The target is 5-carboxymethyl-2-hydroxymuconate isomerase from Insolitispirillum peregrinum.

Target sequence: MPQIRLECSREMADALDTASLFASLHTLVIEKANATLAACKSRVAVIDKVYVADGAADRDMAHLDIGLLTGRTPEVLTAVGSEALALLRQHVAPVAEAKGLRVETSVRLVDMPPALYFK

Starting nanobody (VHH), numbered sequentially along its chain: QVQLVESGGGLVQAGGSLRLSCAASGSTISIYLMGWYRQAPGKQRDFLAVITDDGKAYYADSVKGRFTISRDNAKNTAYLQMNSLKVEDTAVYYCAAIEARNLDQRYWGQGTQVTVSS

Computed backbone of the complex, before any changes:
């Protein structure tokens, strides 16, 4: 049951094509992690205040959590993580350029044991 | 690595149109974000537009609706269509090729002058 959360500033949330990003991420987890489309759920969590590195005004961030049920191999998890980061960077790059922002990107895979996940 | 040459600048009357071209060599533009910038005398270089490798365009508010960025990867060329030109659009216009995975890695053309007369 892929649970995907993009955490970013209001400015980034307003500018990103999140529908395109989430569609690409759903395709990724279906193809690489054997998820089903109906099980994929994505959201944006808007953070009111960010402080990145030295706190410079042009510093910003976009962080992606991808929750997957336990049972994938390390090789699958590495492929999902690295390809998700590439997708995130591709979506962030033109926005960061247009706004003159230095945007830090990251992806975290979150393990979801079936005994702890109810739907 | 990639070399960029802008063309299509010149003198134009206010209200007129101009199409700039940015011809690339040494590498295909298909791997880059392509951008247009301008610099008026005594001012810093201003962002105008950027277009992704798959054609999604982003614009500065000052030119939105008047300028259109496009690319033709088969011709290895990016374009800036400028309509409804104003005297304040007078500047040297620069093309850039920018790596999406490393925004610090960018390549510039030499610029083309655009002069808008009243």
């Amino acid at each position: 049951m892929p649970q995907i959360r993009l955490e970013c500033s209001r400015e980034m949330a307003d500018a990103l094509d999140t529908a395109s990003l989430f569609a690409s991420l759903h395709t990724l987890v279906i193809e690489k992690a054997n998820a089903t489309l109906a099980a994929c759920k994505s959201r944006v969590a808007v953070i009111d205040k960010v402080y990145v590195a030295d706190g410079a005004a042009d510093r910003d961030m976009a962080h992606l959590d991808i929750g997957l049920l336990t049972g994938r191999t390390p090789e699958v998890l590495t492929a999902v993580g690295s390809e998700a980061l590439a997708l995130l960077r591709q979506h962030v790059a033109p926005v960061a350029e247009a706004k003159g922002l230095r945007v830090e990107t990251s992806v975290r895979l979150v393990d979801m044991p079936p005994a702890l996940y109810f739907k | 690595q990639v070399q960029l040459v802008e063309s299509g600048g010149g003198l134009v009357q206010a209200g007129g149109s101009l199409r700039l071209s940015c011809a690339a060599s040494g590498s295909t533009i298909s791997i880059y974000l392509m951008g247009w910038y301008r610099q008026a005398p005594g001012k810093q270089r201003d962002f105008l537009a950027v277009i992704t490798d798959d054609g999604k365009a982003y614009y500065a508010d000052s030119v939105k609706g008047r300028f259109t960025i496009s690319r033709d990867n088969a011709k290895n060329t990016a374009y800036l269509q400028m309509n409804s030109l104003k005297v304040e659009d007078t500047a040297v216009y620069y093309c850039a090729a920018i790596e999406a995975r490393n925004l610090d890695q960018r390549y510039w053309g030499q610029g083309t002058q655009v002069t808008v007369s009243s």

All structures, and the effect of every substitution, come from computational prediction rather than measurement.

Trial 1 makes L103E in the binder's CDR3, and the prediction marks the variant as strongly affinity-lowering. In the starting design, which is the baseline, L103 rests against target A93. With glutamate there, no reliable binding pose emerges. A carboxylate is probably a poor partner for alanine's methyl group, and nearby target E97 may repel it.

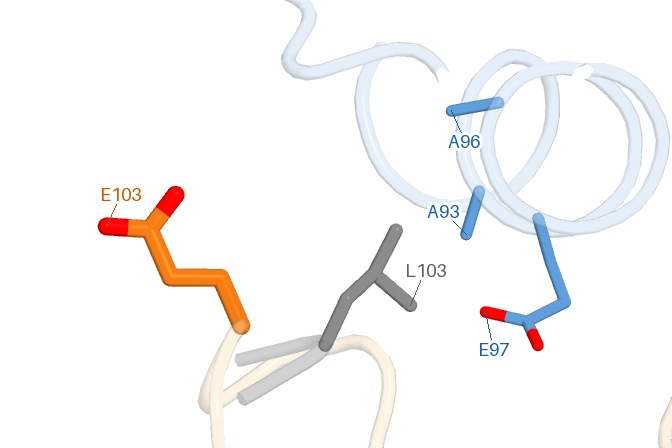
L103E laid onto the earlier pose, with the old side chain gray, the new one orange and target A93, A96 and E97 blue. Each close-up shows one of several predicted models, with close polar atoms joined by dashes; some don't hold up in repeat predictions, and the text doesn't count them.

Trial 2 combines V50R, Y58S and R106K, and the modelled interaction loses much of the baseline's strength. In the baseline, binder V50 and Y58 both lie against target P94, Y58 also meets target V95, and R106 forms a salt bridge with target E97. The variant cannot be placed with confidence. Lysine keeps the positive charge, so disrupted packing around the proline is a plausible cause, but the three effects are not separated.

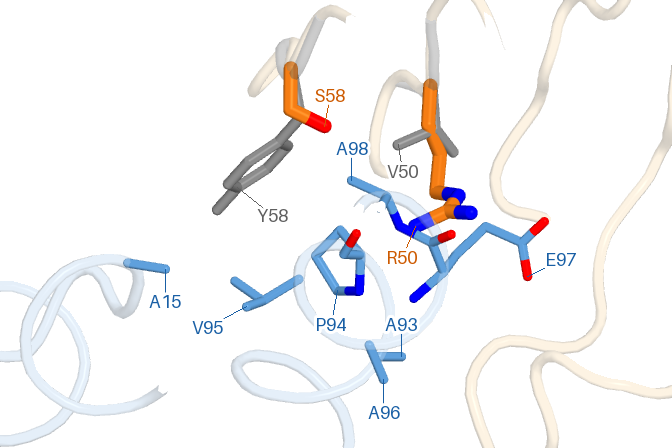
Y58S and V50R laid onto the earlier pose, near target A15, P94, V95 and A98.

Trial 3 makes D54A in CDR2, and we'd expect binding to be stronger than the baseline's. Neither aspartate nor alanine keeps a consistent contact with the target, so the contacts do not explain the gain. D54A is carried forward into the new baseline.

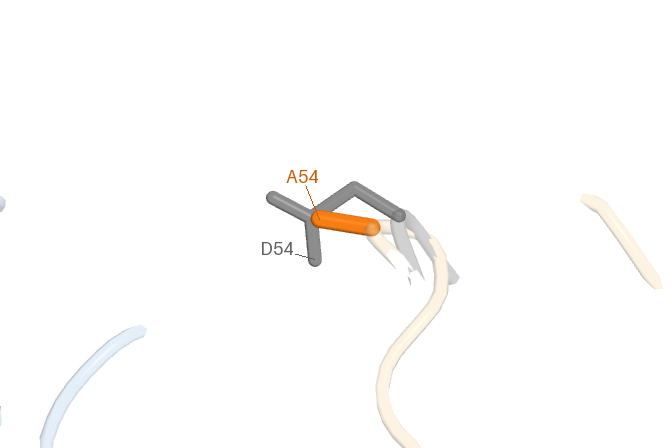
D54A, with no target residue near enough to draw.

Trial 4 brings together L33F, R101Y and R106P, and predicted affinity is greatly diminished versus the baseline. Beforehand, binder L33 sits on target A93 and P94, R101 grazes target R89, and R106 pairs with target E97. The variant has no dependable pose. Proline cannot preserve the salt bridge and two new aromatic rings may be hard to fit, so any of the three could contribute.

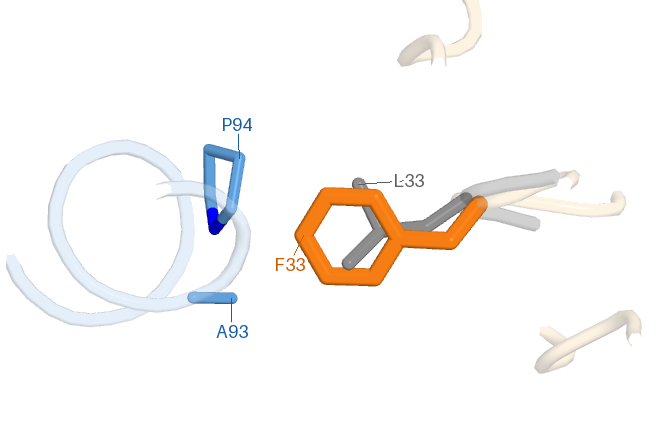
L33F laid onto the earlier pose, beside target A93 and P94.

If the binder undergoes L33M, L103S and R106P, as in trial 5, its complex with the target is predicted to form far less readily. Both leucines that meet target A93 are replaced, one by a more flexible side chain and one by a small polar one, and target E97 loses its arginine partner. The new contacts are uncertain, but packing and charge pairing probably suffer together.

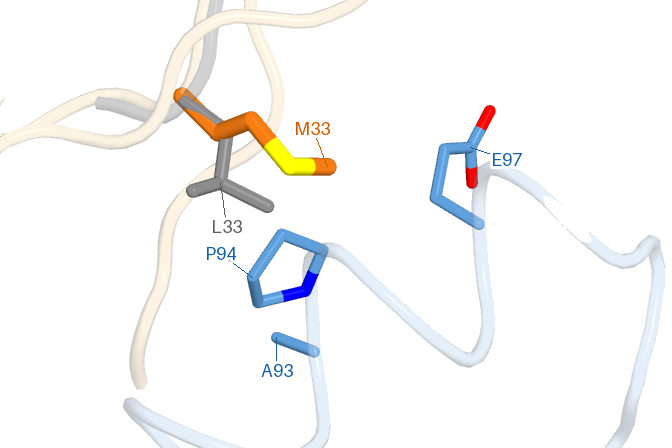
L33M laid onto the earlier pose, with target A93, P94 and E97.

Trial 6 tests R101Y alone, and the variant is predicted to be sharply affinity-lowering. Binder R101, in CDR3, only brushes target R89 in the baseline, yet the tyrosine variant finds no convincing pose. So light a contact does not account for the size of the loss. The result does show that R101Y could have been enough to cause the drop in trial 4.

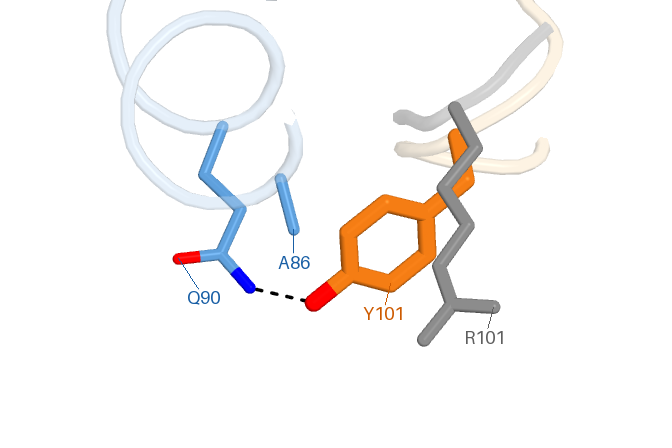
R101Y beside target A86 and Q90.

Trial 7 makes Y58D, R101V and R106L, and the computed interaction loses a great deal of strength against the baseline. The binder gives up the ring that covers target P94 and V95, the arginine near target R89 and the arginine paired with target E97. Where it then sits is unclear. All three substitutions make its net charge more negative, which may be unwelcome at a site containing target D17 and E97.

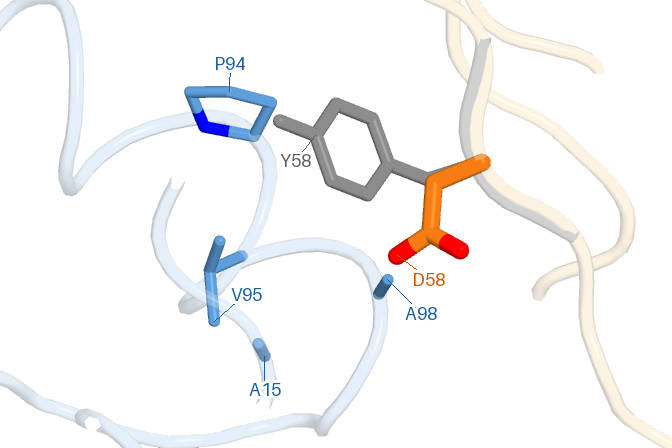
Y58D laid onto the earlier pose, among target A15, P94, V95 and A98.

For the Y58N variant of trial 8, we'd expect binding to be much weaker than the baseline's. Binder Y58, in CDR2, offers a broad ring to the nonpolar side chains of target P94 and V95. Asparagine is shorter and more polar, and it yields no trustworthy pose. This single substitution suggests that the patch needs the coverage a ring provides.

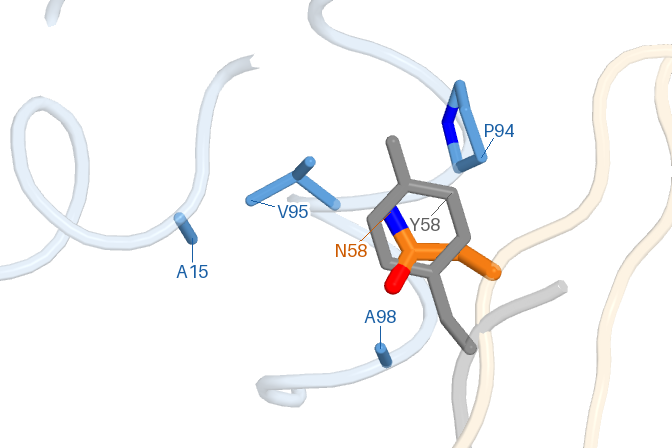
Y58N with target A15, P94, V95 and A98.

Trial 9 makes L33K in CDR1, and predicted affinity falls far below the baseline's. Binder L33 makes nonpolar contact with target A93 and P94, whereas the lysine variant has no well-defined placement. Neither of those target side chains can offset a charge, and target R89 is nearby, so partly burying an ammonium group here is likely to be costly.

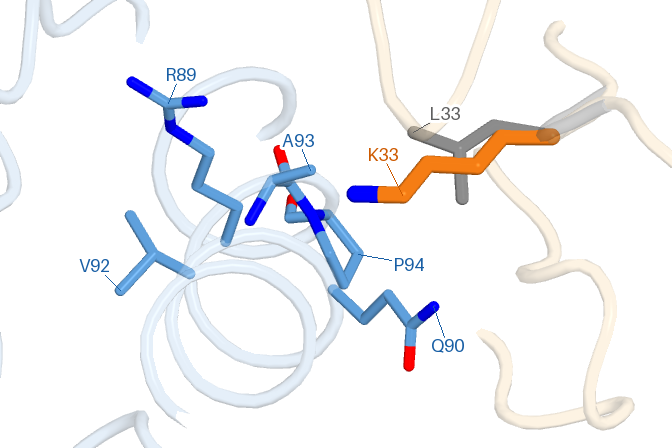
L33K laid onto the earlier pose, near target R89, Q90, A93 and P94.

If the binder undergoes L33V, as in trial 10, the modelled complex forms much less readily. Valine keeps the hydrophobic character of the leucine that meets target A93 and P94, but the pose still becomes unreliable. It is shorter and branches closer to the backbone, which suggests that shape matters here as well as hydrophobicity.

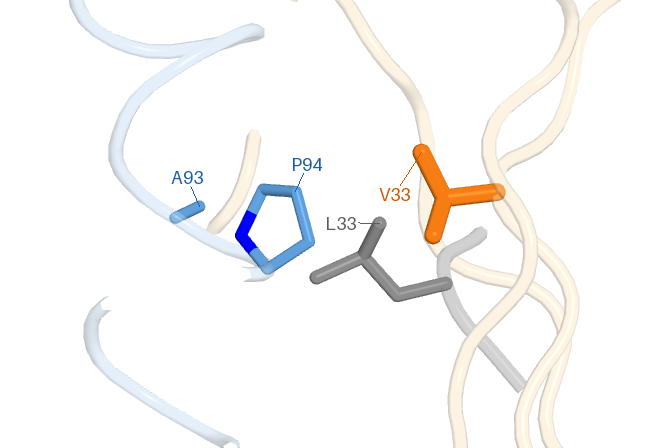
L33V next to target A93 and P94.

Trial 11 makes I98Y in CDR3, which the prediction classes as strongly affinity-lowering. Binder I98 leans against target E97, the same glutamate that accepts a hydrogen bond from binder Y37 and pairs with binder R106. The variant's contacts cannot be assigned with confidence, but the larger tyrosine may crowd this cluster.

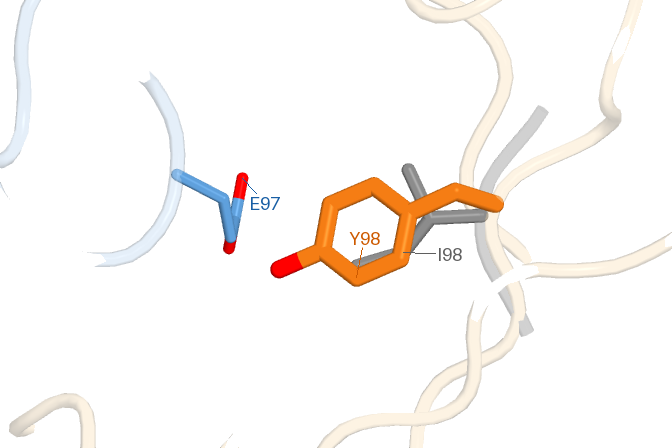
I98Y laid onto the earlier pose, beside target E97.

Trial 12 combines V50R, T52V and L103I, and the predicted interaction is far weaker than the baseline's. Binder V50 and T52 both touch target P94 beforehand, and L103 touches target A93. No clear pose remains afterwards. A long, charged arginine against the proline is the most drastic change and is shared with trial 2, but neither trial isolates it.

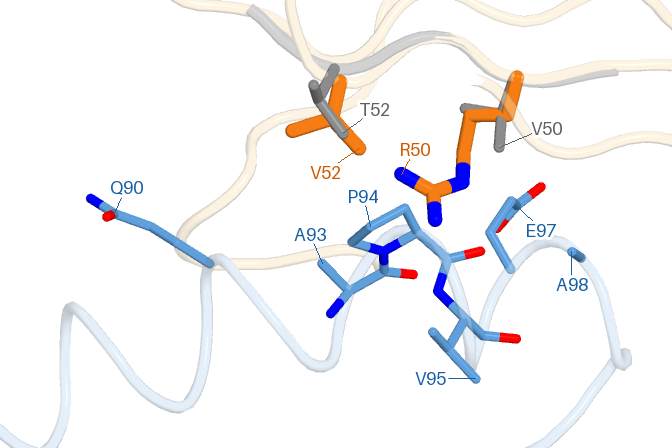
V50R and T52V laid onto the earlier pose, around target A93, P94 and V95.

For the D104L variant of trial 13, we'd expect binding to be stronger than the baseline's. Neither side chain at this CDR3 position holds a lasting contact with the target, but the interface changes elsewhere. Binder R101 gains a salt bridge with target E83 and settles against target A86, while framework Y37 adds packing against target E97. Meanwhile, binder L33 eases away from target A93 and P94, and binder K56 loses its salt bridge with target D17. The benefit seems indirect, perhaps because the loop sits differently without the aspartate. D104L joins D54A in the baseline.

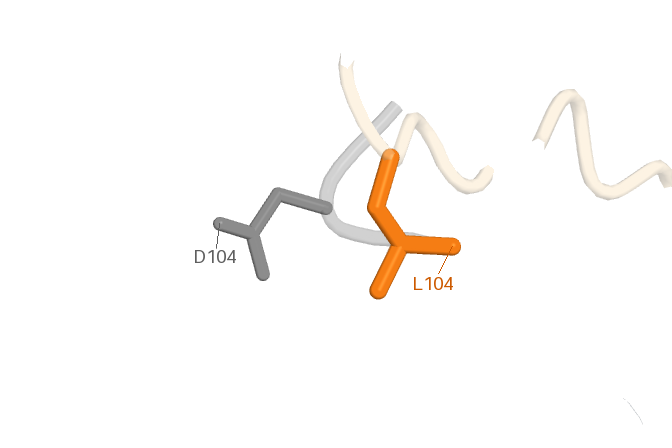
D104L, with the old binder laid onto the new pose and no target residue near enough to draw.

Trial 14 makes L33P, D53S and Y58H, and predicted affinity is improved over the baseline. The pose shifts. Binder L33 only skims target Q90, A93 and P94, whereas P33 presses its compact ring against Q90 and P94. Binder S53 drops the faint contact that D53 has with target Q90. Binder H58 keeps a hydrogen bond that the baseline's tyrosine makes to the backbone of target A15, but its ring meets target A15 and A98 instead of P94 and V95.

Elsewhere, binder K56 gains a hydrogen bond to the backbone of target D14 and lies against target A15, and the backbone of binder I98 bonds to target Q90. Binder T52 loses its packing with target P94, and binder R101 its salt bridge with target E83. The new fit appears to outweigh these losses, though no single substitution can take the credit. All three enter the baseline.

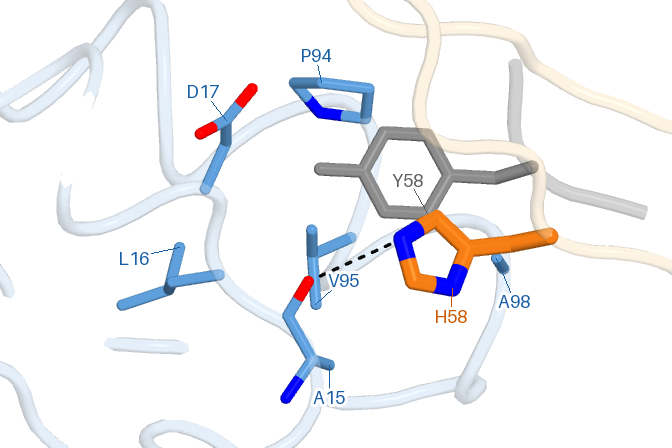
Y58H among target A15, D17, P94, V95 and A98.

If the binder undergoes P33L, T52F and N102G, as in trial 15, the complex is expected to form far less readily. In the baseline, binder P33 meets target Q90 and P94, T52 lightly touches target D17, and N102 makes a backbone hydrogen bond to target R89. The variant has no credible pose. Leucine serves at position 33 in earlier baselines but may not suit the shifted fit. Phenylalanine could also crowd the interface, and glycine could loosen CDR3.

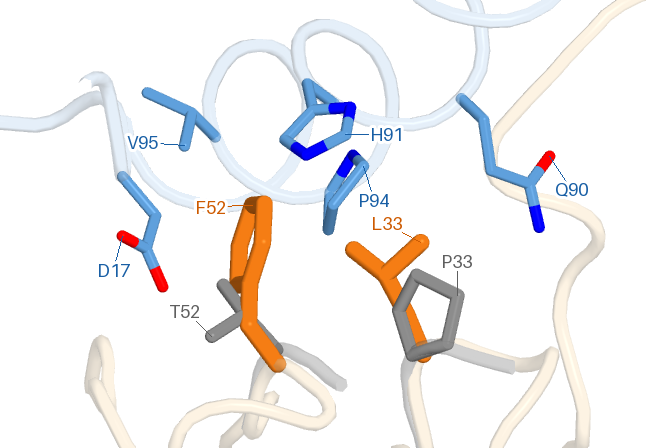
T52F and P33L laid onto the earlier pose, near target D17, Q90 and P94.

Trial 16 makes R101G, and the variant is computed to be severely affinity-lowering. Binder R101 by now lies along target A86 and Q90, and its backbone bonds to Q90. Glycine leaves the pose uncertain. It could in principle keep the backbone bond, so the loss probably reflects the missing side chain, a more mobile loop, or both.

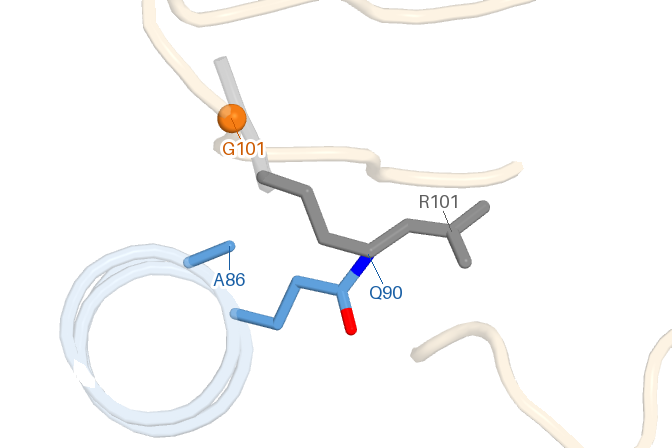
R101G beside target A86 and Q90.

Trial 17 combines V50Y, A54V and A100N, and the modelled interaction loses considerable strength against the baseline. Beforehand, binder V50 abuts target P94, A54 just reaches target D17 and S20, and the backbone of A100 bonds to target Q90. The variant cannot be positioned reliably. Each substitution adds bulk, so crowding is a reasonable guess, though its location is unresolved.

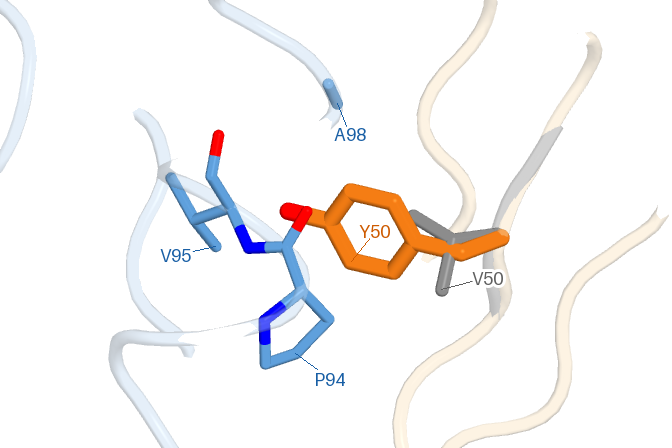
V50Y laid onto the earlier pose, with target P94, V95 and A98.

For trial 18, with I31L, R101V and L104T, we'd expect binding to be much weaker than the baseline's. Binder I31 and L104 have only glancing contacts, with target Q90 and A93 respectively, while R101 is well seated on target A86 and Q90. No firm pose is found for the variant. Losing the long arginine fits trials 6 and 16 as an explanation, but the other two substitutions may contribute.

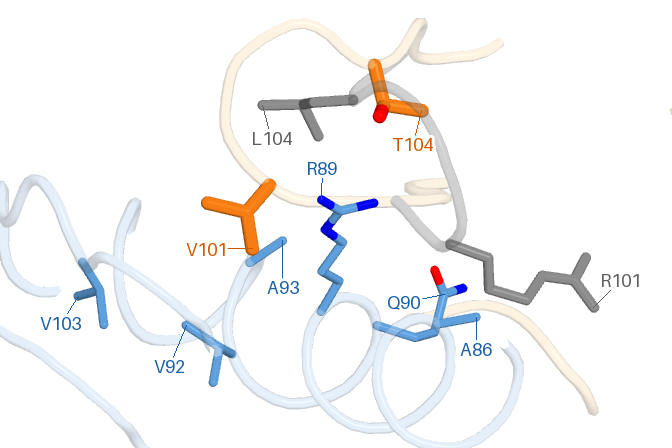
R101V and L104T laid onto the earlier pose, near target A86, R89, Q90 and A93.

The best design overall is that of trial 14, which carries L33P, D53S, D54A, Y58H and D104L. Its interface is modelled with confidence, and its predicted binding is far better than the starting design's.

Final sequence: QVQLVESGGGLVQAGGSLRLSCAASGSTISIYPMGWYRQAPGKQRDFLAVITSAGKAHYADSVKGRFTISRDNAKNTAYLQMNSLKVEDTAVYYCAAIEARNLLQRYWGQGTQVTVSS

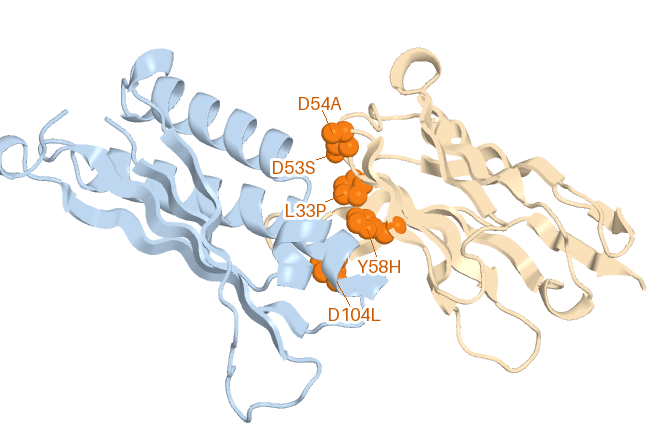
The whole final complex, with the target pale blue, the binder pale orange and the side chains that differ from the start as orange spheres.

The predictions favor a binder that covers the target's helical surface from A86 to A98 and reaches across to target D14 and A15. Target P94 is met by compact nonpolar side chains, binder P33 and V50. Target E97 is held by a hydrogen bond from binder Y37, packing from F47 and a salt bridge from R106, although that arginine is never replaced on its own. Binder position 58 favors a ring that can hydrogen bond, with H58 joining K56 at target A15. In CDR3, the long R101 side chain lies on target A86 and Q90, while the backbone at binder positions 98, 100, 101 and 102 bonds to target Q90 or R89. Alanine at 54 and leucine at 104 are each favored over aspartate, despite little direct contact.

The substitutions that the predictions most clearly disfavor are those tested singly: lysine or valine at 33, asparagine at 58, tyrosine at 98, tyrosine or glycine at 101, and glutamate at 103. Large side chains at 50 and replacements of R106 also look worth avoiding, though that evidence comes only from combined substitutions.